User: This site on ribonuclease VapC, from an Acidobacteriota bacterium, mixes greasy helical surface with charged side chains and exposed backbone. How does a nanobody cover the first while satisfying the rest?

The target, possibly one domain of the protein: MRTCLVDTGPFVSYLDREDTTHVDVADFLNNFKGRLTTTGAVIGEVMYFISELPYGPVSFAEFLIASQTHIVPLTASREVLSAAELMHRYRDTPMDFADATLVLLSEQTGTTEILTLDRRGFSTYRTAKGKAFSLVLR

The starting nanobody: EVQLVESGGGLVQPGGSLRLSCAASGYNFRLFAFGWYRQAPGKGREFVAAISPVGRTEYADSVKGRFTISRDNSKNTVYLQMNSLRAEDTAVYYCAAAYHFGSEAAYWGQGTQVTVSS

Reply: Initially, the binder's CDR1 lies against target L29–K33 and F63–S67, CDR2 meets E62 and I65, and CDR3 reaches Y14–A26 and S59. Numbering runs sequentially along each chain, without an antibody scheme. All structures and binding effects here are computed predictions, not measurements. Each trial is compared with the parent sequence, the best design up to that point.

User: Is N28L, written N28->L, together with F101->Y, predicted to reduce affinity?

Reply: No, predicted affinity increases, and both mutations enter the parent sequence. In CDR1, L28 trades asparagine's hydrogen bonds to the backbone of target L29 and N30 for contact with A26, L29 and N30, plus a bond from its own backbone. In CDR3, F101 only grazes target S59 and E62, whereas Y101 rests against Y55. This trial cannot divide the credit.

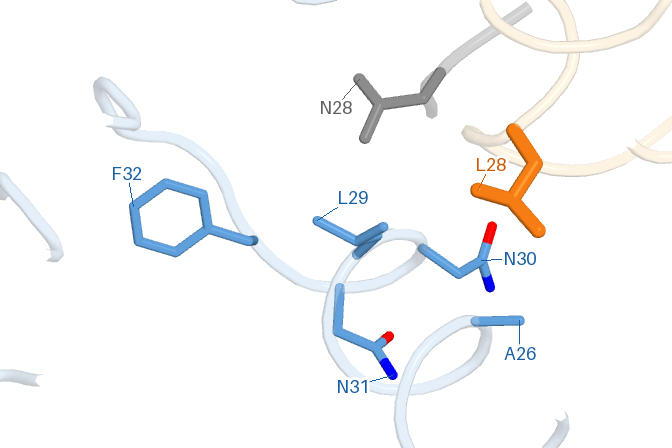
N28->L beside target A26, L29 and N30, with the old side chain gray, the new one orange and target residues blue. Here and below, any dashes link polar atoms that lie close in one sampled model; the text follows the consensus of the predictions, so the two can differ.

User: I'm worried V54->E might wreck binding. Should I be?

Reply: Yes, binding is predicted to worsen sharply. V54, in CDR2, lies against target E62 and I65, and the variant has no reliable pose. A carboxylate probably repels E62 and suits the greasy I65 poorly.

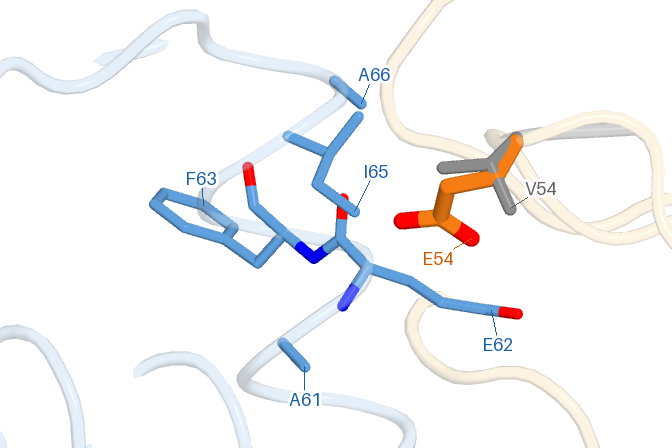
V54->E, laid onto the earlier pose, near target E62 and I65.

User: Up, down, or flat: binding after Y101->F + A106->L?

Reply: Down, as modelled. F101 still touches target Y55, while L106 finds no lasting partner where alanine brushed R17. Binder E104 gains a salt bridge to R17, but L31 loses target F63 and H100 loses a hydrogen bond to S59. Either mutation could be responsible.

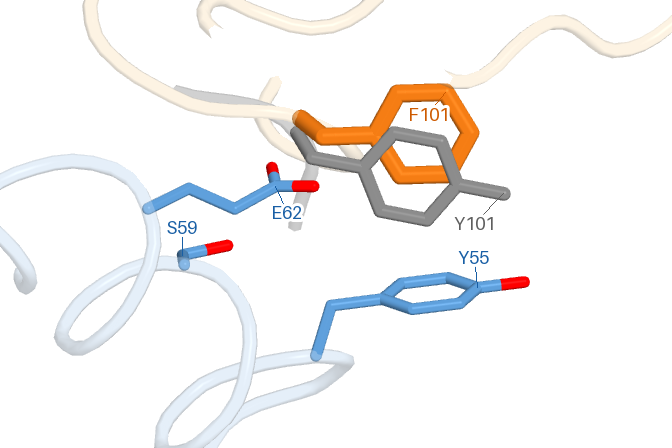
Y101->F near target Y55, S59 and E62.

User: Is the interaction likely to be reinforced by H100->Y?

Reply: Yes, the prediction is a reinforced interface, so Y100 stays. This CDR3 histidine contacts target L15 and S59. Tyrosine gives up S59 but lies along Y14, L15 and R17, hydrogen bonding to the backbone of both L15 and R17. Its longer reach seems to suit this loop edge.

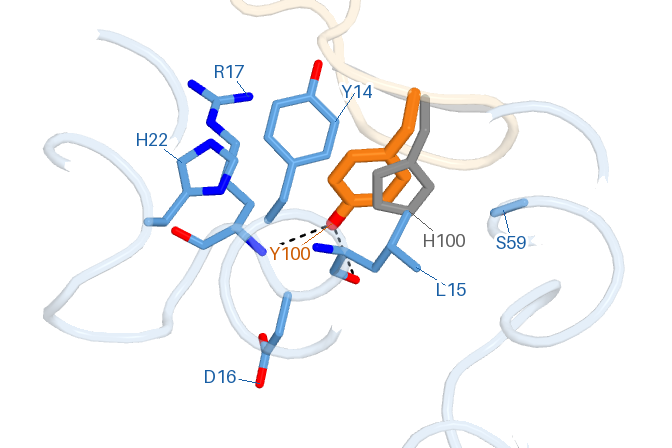
H100->Y among target Y14, L15, R17 and S59.

User: Does L28->N reduce the expected affinity?

Reply: Yes, expected affinity falls. Asparagine bonds to the backbone of target L29, N30 and F32, but loses leucine's nonpolar contact with L29. That contact apparently outweighs the hydrogen bonds, perhaps because an amide must shed water to form them.

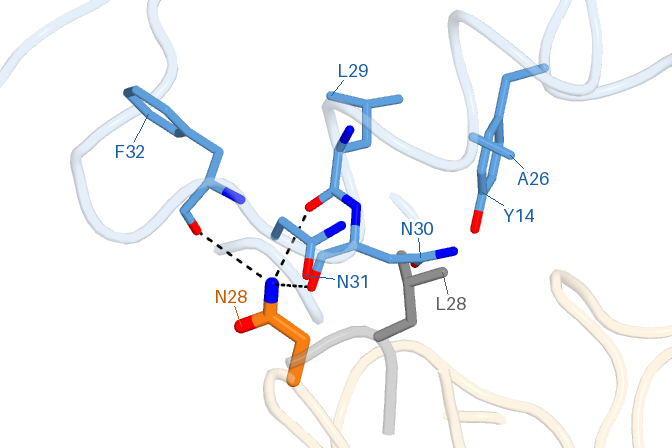
L28->N beside target L29, N30 and F32.

User: Should I worry about Y101->R?

Reply: Yes, predicted binding weakens. Y101 lies across target Y55, V58 and E62. Arginine keeps Y55 and forms a salt bridge with E62, but leaves V58, and binder R56 loses its own bridge to E62. The new charge seems merely to displace an existing pairing.

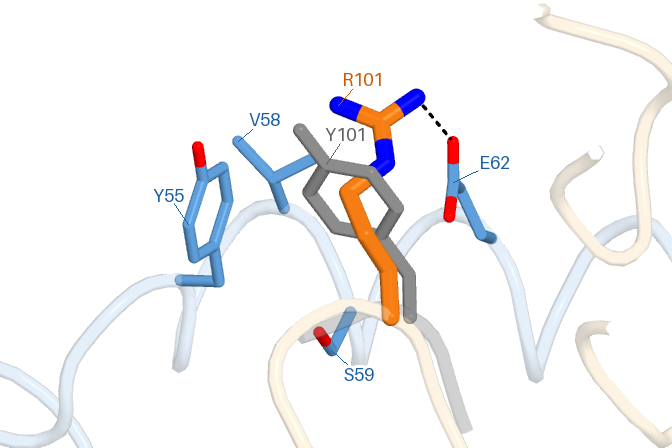
Y101->R near target Y55, V58 and E62.

User: Which way does binding go after Y27->N?

Reply: Up, by prediction, and N27 joins the parent sequence. The CDR1 tyrosine leans on target N30 and K33. Asparagine lets go of K33 but hydrogen bonds with N30 through both its side chain and its backbone. A small polar residue seems to fit this edge better.

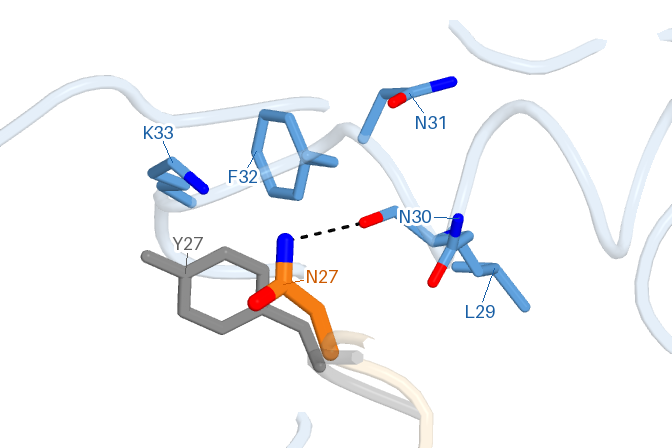
Y27->N beside target N30 and K33.

User: Is Y99->F likely to strengthen the interaction?

Reply: Yes, it is predicted to, and F99 is kept. This CDR3 ring retains target Y14, H22 and A26, along with its backbone bond to Y14, and adds R17. The hydroxyl has no evident partner, so removing it may spare the cost of burying a polar group.

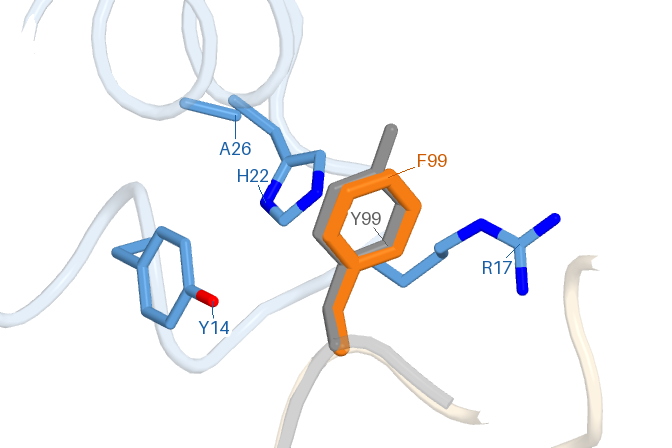
Y99->F among target Y14, R17, H22 and A26.

User: Does L31->Q lower the predicted affinity?

Reply: Yes, greatly, in the model. L31, in CDR1, nestles against target F63, A66 and S67, whereas the glutamine variant cannot be placed with confidence. That largely nonpolar patch probably accepts an amide poorly.

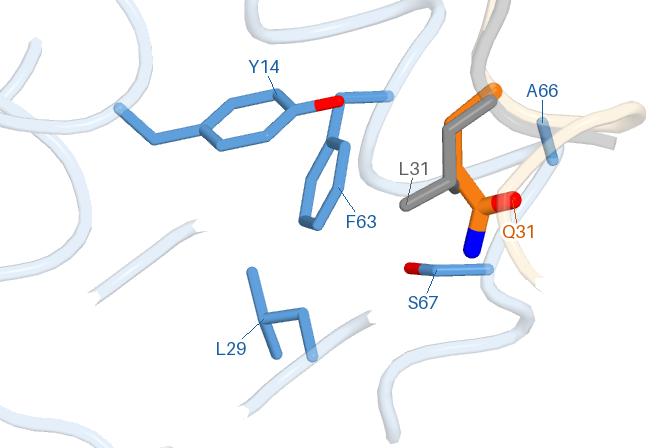
L31->Q near target F63, A66 and S67.

User: Might F99->L wreck binding?

Reply: Yes, a large loss is predicted. Leucine keeps the backbone bond to target Y14 but loses all the ring's packing against Y14, R17, H22 and A26. Greasiness alone seems insufficient without a broad, flat ring.

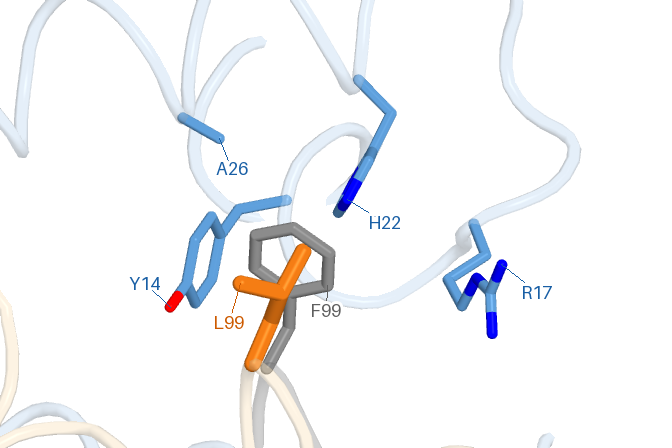
F99->L among target Y14, R17, H22 and A26.

User: Up, down, or flat for Y101->F on its own?

Reply: Far down, as computed. Phenylalanine keeps the backbone bond to target S59 but loses tyrosine's packing against Y55, V58, S59 and E62. Binder Y100 also loses target Y14 and its bond to R17. The hydroxyl may help seat the loop, though no specific hydrogen bond explains this.

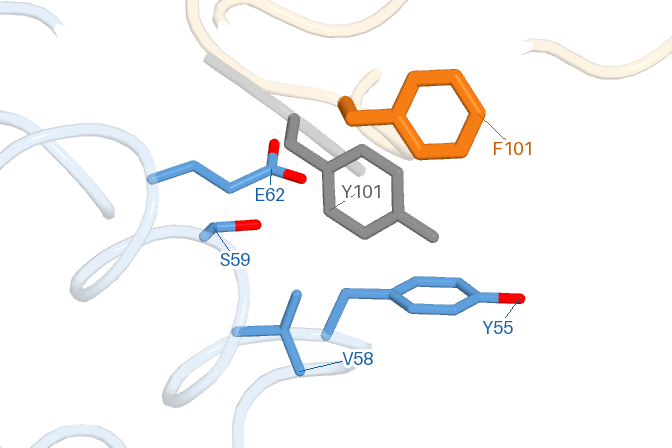
Y101->F beside target Y55, V58, S59 and E62.

User: Is Y101->D likely to reinforce the interface?

Reply: No, it is expected to undermine it severely. Aspartate retains the backbone bond to target S59, but abandons Y55 and V58 and puts negative charge beside E62. Lost coverage and repulsion probably both count.

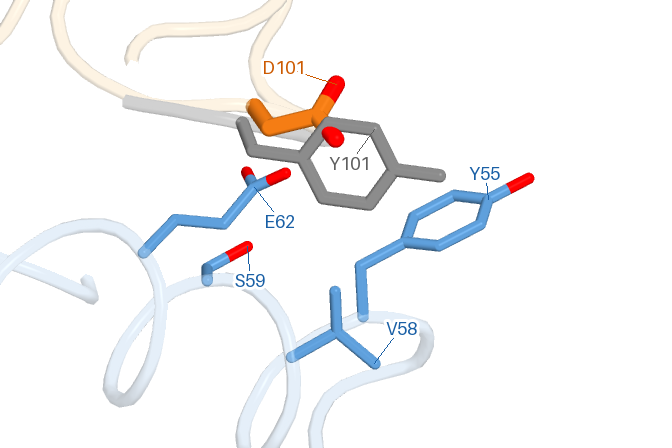
Y101->D near target Y55, V58, S59 and E62.

User: Does G102->T cost any affinity?

Reply: Yes, predicted affinity drops steeply. This CDR3 glycine only skims target Y55 and S59. Threonine contacts Y55, but binder Y101 loses that partner, and Y100 loses target Y14 and its bond to R17. A branched side chain seems to unseat the neighboring tyrosines.

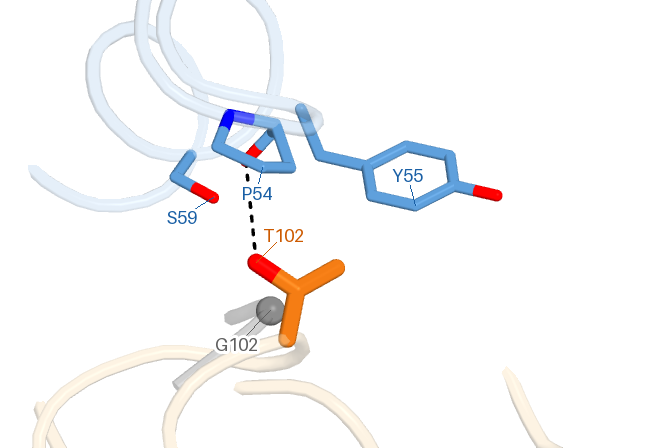
G102->T near target Y55 and S59.

User: Should L31->R + Y100->D worry me?

Reply: Yes, predicted binding is far worse, with no dependable pose. Charges replace both the leucine against target F63, A66 and S67 and the ring along Y14, L15 and R17. Either could disrupt packing, and their effects cannot be separated here.

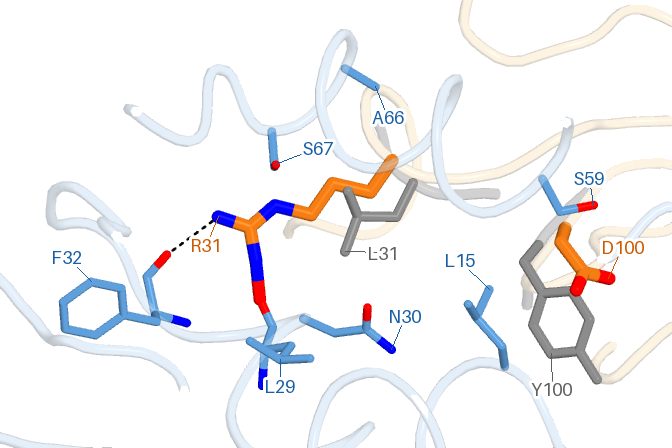
L31->R + Y100->D, with target L15, S59, A66 and S67.

User: And binding after S103->G: up, down, or flat?

Reply: Up, in the prediction, so G103 is carried forward. The CDR3 serine hardly reaches target R17, and glycine has no lasting contact. Elsewhere, binder A105 gains a backbone bond to R17 and P53 meets target E62. The benefit looks indirect, perhaps from a loop that bends more easily.

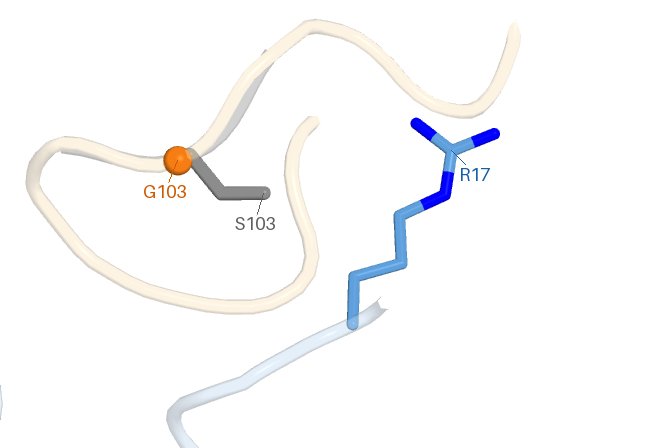
S103->G near target R17.

User: Is the interaction likely to gain from V54->K + A105->W?

Reply: No, it is predicted to suffer badly, and no trustworthy pose emerges. V54 fits against target E62 and I65, while A105 bonds through its backbone to R17. Lysine could in principle pair with E62, but both replacements add bulk, and either might crowd the interface.

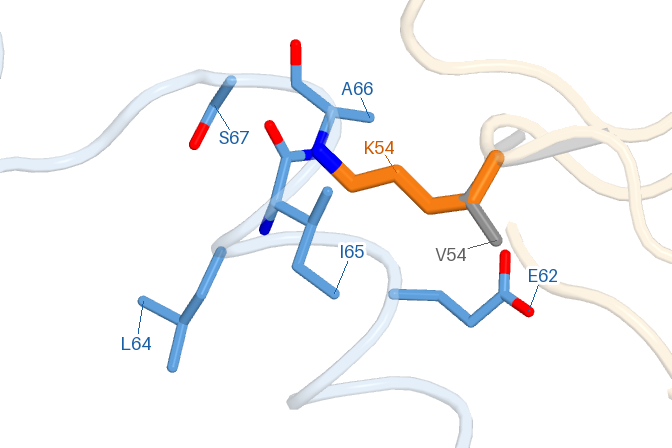
V54->K, laid onto the earlier pose, near target E62, I65 and A66.

User: Does L28->H reduce the modelled affinity?

Reply: Yes, modelled affinity falls sharply. Histidine keeps target N30 but loses L29, and binder N27 loses all its contacts with N30. As with asparagine, a more polar residue seems a poor substitute for leucine against L29.

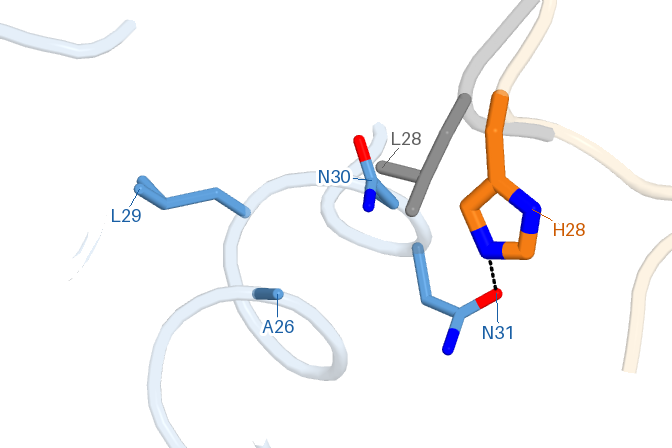
L28->H beside target L29 and N30.

User: Could P53->R damage binding?

Reply: Yes, heavily, according to the prediction. This CDR2 proline touches target E62, and the arginine variant has no convincing pose despite the complementary charge. Extra bulk or lost loop rigidity may be the cause.

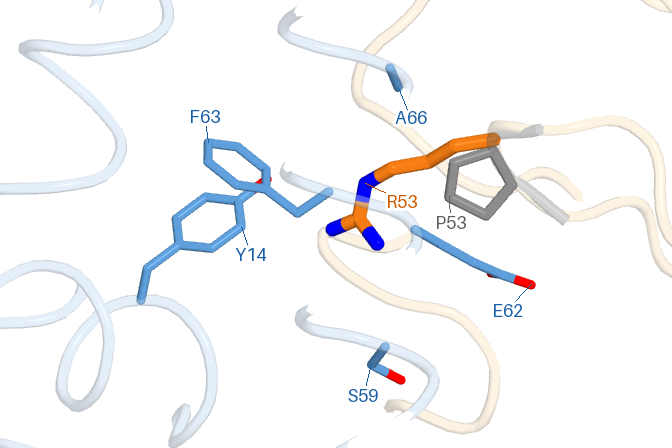
P53->R near target S59, E62 and F63.

User: Which design comes out best, and what does this target want?

Reply: The best carries Y27->N + N28->L + Y99->F + H100->Y + F101->Y + S103->G. It is predicted to bind far better than the start, with a confidently modelled interface.

Its sequence: EVQLVESGGGLVQPGGSLRLSCAASGNLFRLFAFGWYRQAPGKGREFVAAISPVGRTEYADSVKGRFTISRDNSKNTVYLQMNSLRAEDTAVYYCAAAFYYGGEAAYWGQGTQVTVSS

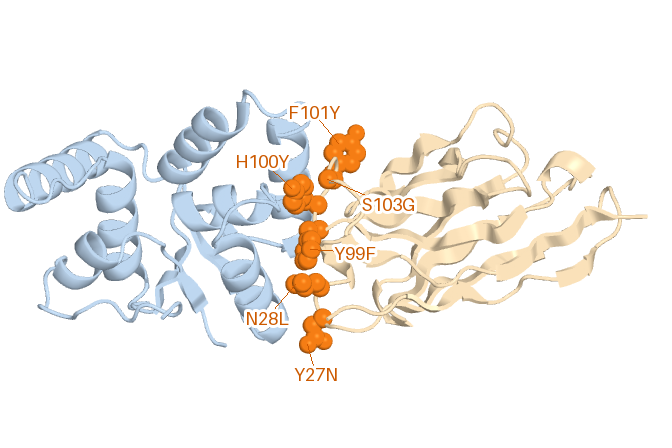
The whole final complex, target pale blue and binder pale orange, with side chains that differ from the start as orange spheres.

The predictions favor three aromatic residues in CDR3: phenylalanine at 99 against target Y14, R17, H22 and A26, tyrosine at 100 along the L15–R17 backbone, and tyrosine at 101 across Y55, V58, S59 and E62. Glycines at 102 and 103 seem to let those rings settle.

In CDR1, they favor asparagine at 27 for hydrogen bonds with target N30, and leucines at 28 and 31 against L29 and the F63 patch. In CDR2, they favor keeping compact P53 and V54, while binder S52 and R56 supply the polar partners for target E62.

They disfavor polar replacements for those leucines, losing the ring at 99 or the hydroxyl at 101, and branching at 102. Every variant adding a charge near E62, of either sign, is also predicted to bind worse.